Designing a minibinder against citrate lyase subunit gamma

The site on citrate lyase subunit gamma from Synergistales posed a problem of mixed chemistry. Leucine, isoleucine and alanine lay among serines and charged side chains, so a binder had to cover nonpolar surface without stranding polar groups away from water. All structures and outcomes here were computed, and they describe modelled interface quality that no experiment has checked.

Target sequence: MERKDTPNSVTAQSGTLESSDCLVTCSLQDHLEIEYKGPDKADLLRERAEQIVREAVLKYKLKGAYVTIQDNGALAITMRARIETAIERCLGENDHEGR

Starting binder, 94 residues: NISFKRLLKIAEEFEENEPDFKEAAFLLKKLLTSNVEAFKKFLGTSSDTISKKQLLKLMKSPEMVEDYVIFTGGSAEEYLSKIPKFVDKVIENQ

A model of the two together, with the target as the first chain:
Amino acid sequence: MERKDTPNSVTAQSGTLESSDCLVTCSLQDHLEIEYKGPDKADLLRERAEQIVREAVLKYKLKGAYVTIQDNGALAITMRARIETAIERCLGENDHEGR
Amino acid sequence: NISFKRLLKIAEEFEENEPDFKEAAFLLKKLLTSNVEAFKKFLGTSSDTISKKQLLKLMKSPEMVEDYVIFTGGSAEEYLSKIPKFVDKVIENQ
């Protein structure tokens, strides 16, 4: 992380490295950057993962993000949930409502 | 409705004992084993049960079809033709 004076731009994460899961990290920035590391068939799985990230970026109306995914065989439903949760944690939307 | 705990047990049994449904059971087990919160998020529920209609919708979803093809190399059409029978048998075993 390059700056200490941006309290809402910390790196957030979601998921695990367990079988059938993925570990996702997210930090906000002004452009989209995606790093993916996964199992066999990496090109197809990379393209799928990048599309899920792009859809999530649009859903949350982000200017950009640095998203890393370490994939241990996650289904798309699992990966989308982990990506969205990591983004929500970056935005602070997982704080208690209406406090 | 069927509990997630029971559903996982049936998926494990089907993966081992039902050749025609092995791959569908594999995918369902994979989704349930360490990822119950992702599963609940997809269903839009806080409940730990699922209806037959919800299970059918899940197993026929574009995401599950694509993952079937990617992880097994099989035919999307063959998978989709099997899903109603798979869900019926799962519900019979609850």

Each candidate was made from the incumbent, the best design so far, and compared with it. Substitutions always refer to the binder.

1. The first candidate combined K30T and S34R in helix 2. Binder K30 had hydrogen-bonded to target S20 and the G73 backbone and lain against L75, while binder S34 grazed target S19, D21 and R82. The pair underperformed in silico. Threonine kept only the L75 contact, and arginine rested on S20. The missing hydrogen bonds or the added bulk could have been responsible.

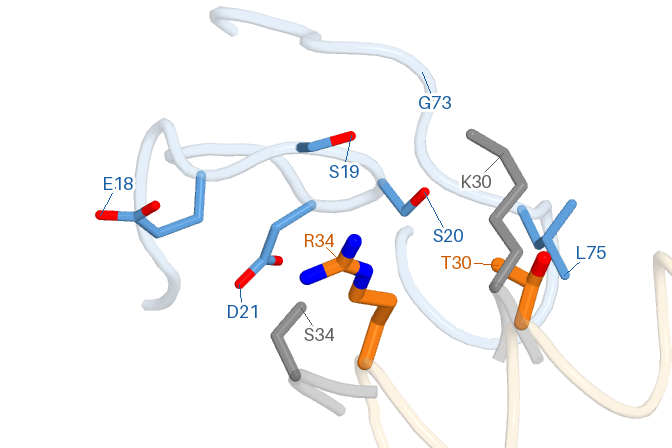
K30T and S34R near target S20, G73 and L75, with old side chains gray, new ones orange and target residues blue. Only one of the repeated predictions is pictured each time, with dashes for its possible hydrogen bonds; a bond that most other predictions lack is treated as absent in the text.

2. F71Q and G73Q came next. Binder F71, in helix 5, had covered target G73 and L75; the binder's own G73, in a loop, had no stable contact. The predicted loss was large. Neither glutamine engaged the target steadily, and hydrogen bonds elsewhere disappeared. Removing the aromatic ring plausibly loosened the interface, although replacing a flexible glycine may also have mattered.

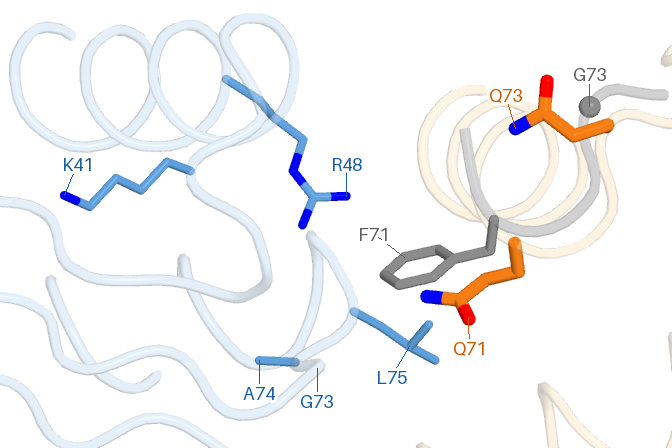
F71Q and G73Q beside target R48, G73 and L75.

3. S34G and N35S altered the end of helix 2 and the adjoining loop, where both old residues had brushed target D21 and R82. This candidate outperformed the start in silico and became the incumbent. The new residues also touched the target only lightly, so contacts did not explain the gain. Smaller side chains perhaps eased the fit.

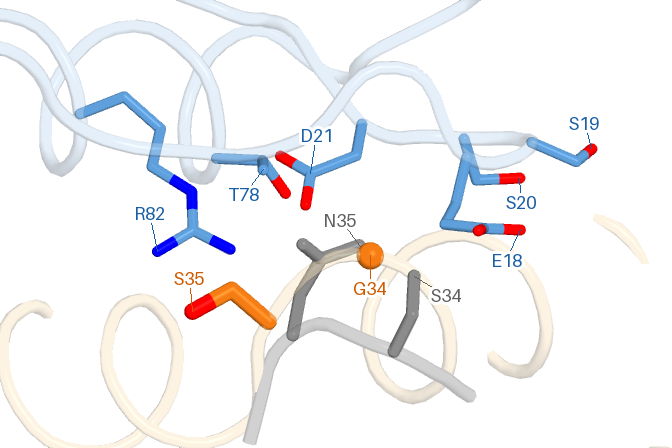
S34G and N35S near target S20, D21, T78 and R82.

4. D67T replaced a helix 5 aspartate that had formed a salt bridge with target R48, hydrogen-bonded to the A76 backbone and touched L75. It was expected to hurt severely. Threonine retained only the L75 contact, suggesting that a short, neutral side chain could do neither of the carboxylate's polar jobs.

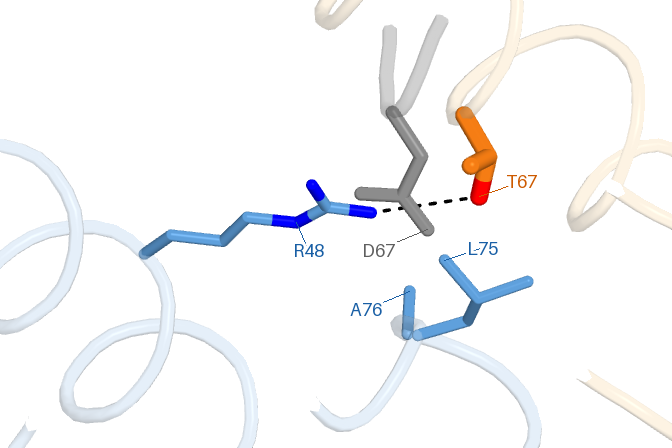
D67T with target R48, L75 and A76.

5. L31I was paired with D67L. Binder L31, in helix 2, had rested on target L75 and I77, and the aspartate had linked target R48 and A76. The candidate underperformed badly in silico. No reliable bound arrangement emerged, so new contacts could not be assigned. Losing the carboxylate was a likely cause, though isoleucine's different branching could have contributed.

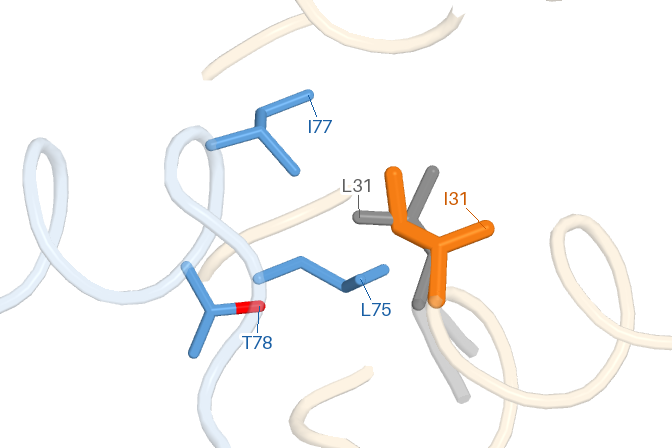
L31I near target L75, I77 and T78.

6. M59L changed a helix 4 residue with no lasting target contact, and E63D shortened a helix 5 residue lying against target A76 and I77. The prediction was essentially unchanged, and the incumbent stayed. Leucine remained out of contact, while aspartate kept the packing and added a salt bridge to target R80. An extra ion pair apparently did not guarantee a gain.

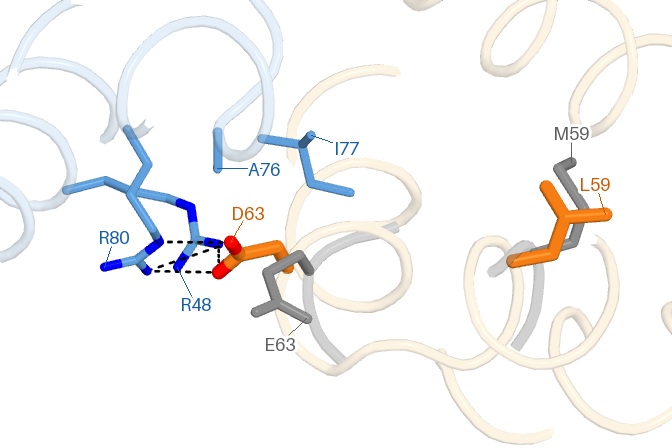
M59L and E63D with target A76, I77 and R80.

7. D67Y and F71L together replaced the binder's partner for target R48 and its ring over target G73 and L75. A large predicted loss followed. Tyrosine touched L75 without the aspartate's polar bonds, and leucine only skimmed target K41. Helix 5 probably suffered from giving up charge pairing and nonpolar cover at once.

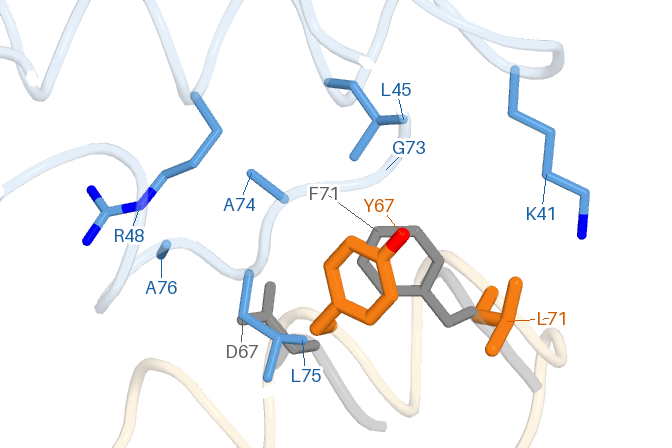
D67Y and F71L among target K41, R48, G73, L75 and A76.

8. K30M and D67I put nonpolar side chains where lysine had bonded to target S20 and G73, and aspartate to target R48 and A76. The combination was expected to hurt greatly. The binder could not be placed on the target with confidence, plausibly because neither new side chain could supply those polar links.

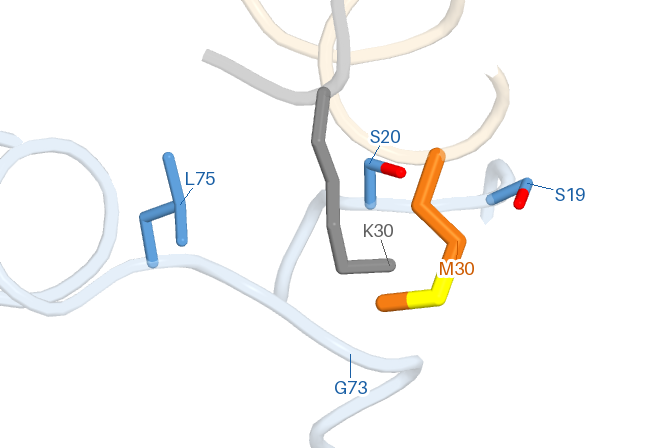
K30M near target S20, G73 and L75.

9. S35Q accompanied I70Y. The loop serine had grazed target T78 and R82, while the helix 5 isoleucine met target L45 and bonded through its backbone to target K41. The candidate underperformed in silico by a wide margin. Glutamine reached target D21, and tyrosine lay on target L44 and L45 without the backbone bond. Either larger residue may have disturbed the fit.

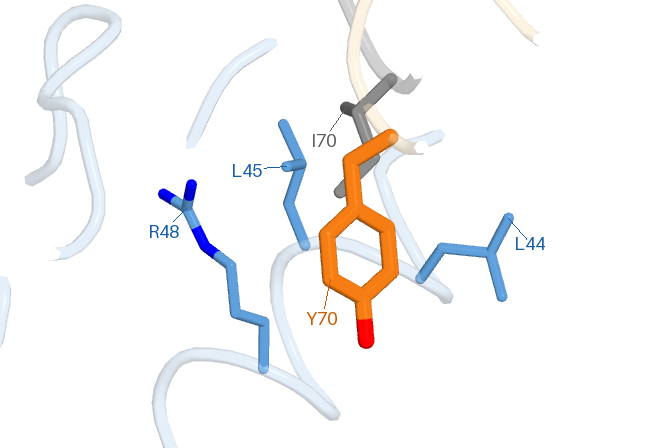
I70Y beside target L44, L45 and R48.

10. G34M added a long side chain where glycine had only skirted target S20, D21, T78 and R82. The result was a predicted loss. Yet methionine packed against S20 and D21, and its backbone bonded to R82. These added contacts did not account for the outcome, but a preference for a small residue would fit candidates 1 and 3 as well.

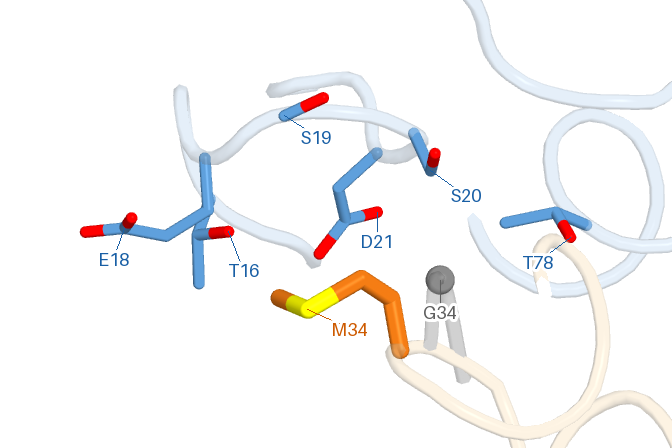
G34M near target S20, D21 and T78.

11. D67Q exchanged the aspartate that held target R48 and A76 for a longer, neutral amide. It was expected to hurt, though less than D67T. Glutamine preserved the A76 backbone bond and L75 contact but lost the salt bridge, and binder E66 paired with R48 instead. The surviving hydrogen bond may have softened the loss.

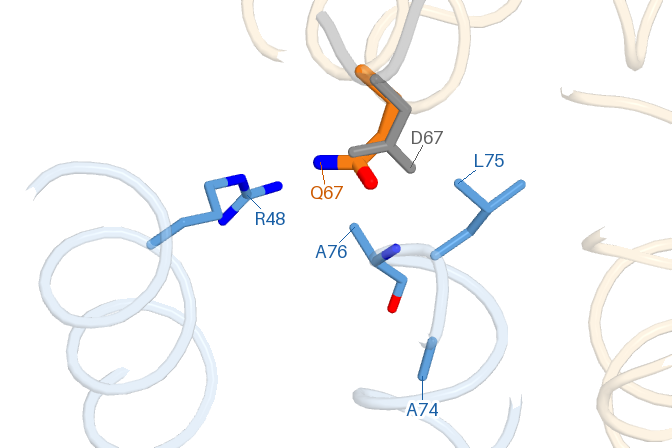
D67Q with target R48, L75 and A76.

12. K30Q came with A38L in helix 3. The lysine had bonded to target S20 and G73, and the alanine had sat against target T78. The predicted loss was substantial. Glutamine kept the S20 bond but not the G73 bond; leucine met target A81 and R82, while binder K41 lost its packing on target A81 and E84. Both the missing bond and crowding along helix 3 were possible causes.

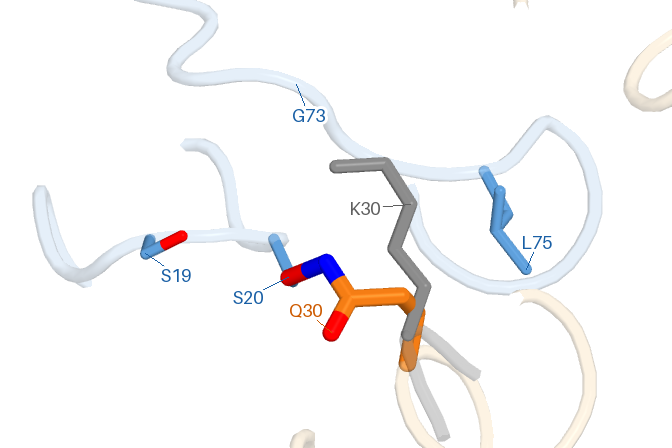
K30Q beside target S20, G73 and L75.

13. K41R and V69K were made together. Binder K41, in helix 3, had touched target A81 and E84 and paired with E88; binder V69, in helix 5, had no steady partner. The pair gave a predicted gain and was carried forward. Arginine bridged both glutamates and hydrogen-bonded to target Y60, despite approaching the like charge of target K59. Its broad guanidinium group plausibly suited this acidic patch. The new lysine made no stable contact, but its contribution could not be separated.

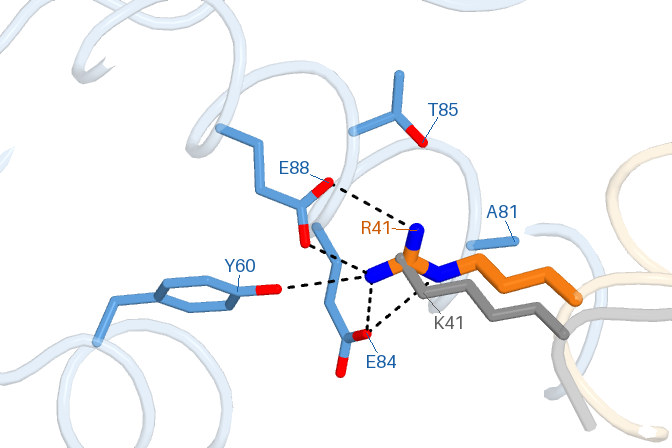
K41R among target Y60, A81, E84 and E88.

14. K30Y and E63I replaced the lysine bonded to target S20 and G73 and a glutamate that now paired with target R80. This candidate heavily underperformed in silico. Tyrosine kept the G73 bond but lost the one to S20, and isoleucine lay on target A76 and I77 without a salt bridge. Packing apparently could not make up for the polar contacts, whichever substitution mattered more.

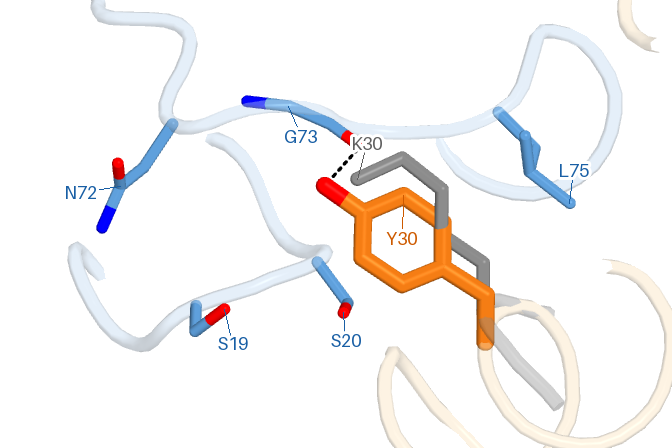
K30Y near target S20, G73 and L75.

15. R41Y and I70M changed the arginine linked to target Y60, E84 and E88 and the isoleucine resting on target L45 and R48. Together they were expected to hurt. Tyrosine hydrogen-bonded to E84 but formed no salt bridges, while methionine extended its packing to target L44. The lost positive charge was a reasonable explanation, though it was not tested alone.

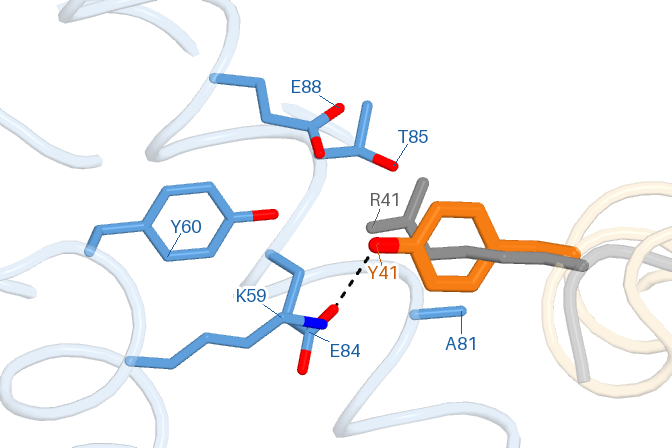
R41Y with target Y60, A81, E84 and E88.

16. F39V shrank a helix 3 residue that had made no persistent target contact. It outperformed the incumbent in silico and was kept. Valine only grazed target I77, but its neighbours shifted: binder L31 regained target L75, binder A38 moved from target T78 to I77, and binder R41 packed against target E84. Although binder S35 lost a hydrogen bond to target R82, removing the ring may have let the helix settle better.

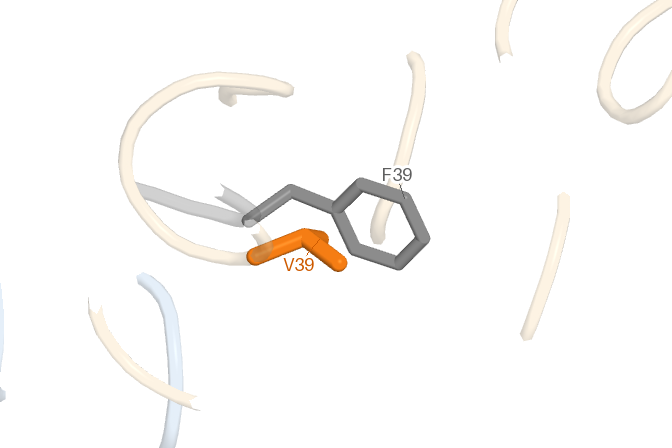
F39V, with no target residue near enough to be drawn.

Candidate 16 was the best overall. Carrying S34G, N35S, F39V, K41R and V69K, it far outperformed the start in silico, and its interface was predicted with confidence.

Final sequence: NISFKRLLKIAEEFEENEPDFKEAAFLLKKLLTGSVEAVKRFLGTSSDTISKKQLLKLMKSPEMVEDYKIFTGGSAEEYLSKIPKFVDKVIENQ

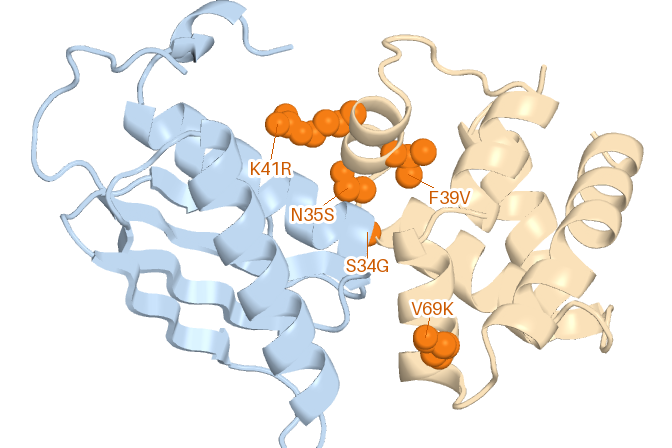
The final complex, with the target pale blue, the binder pale orange and side chains that differ from the start as orange spheres.

The predictions favored a nonpolar centre bordered by well-matched charges. Binder L27, L31, A38, F42, M64 and F71 together covered target L75 and I77, while binder I70 lay on target L44, L45 and R48. The clearest preference was for aspartate at binder position 67, which joined target R48 to the A76 backbone. Paired substitutions also pointed, less firmly, to lysine at binder position 30 for the target G73 backbone, arginine at 41 for target Y60, E84 and E88, and phenylalanine at 71.

At the margins, the predictions favored smaller binder residues: glycine at 34, alongside serine at 35, and valine at 39. They disfavored bulk at 34, every replacement tried at 67, and combinations that removed the positive charge at 30 or 41, even when new packing appeared.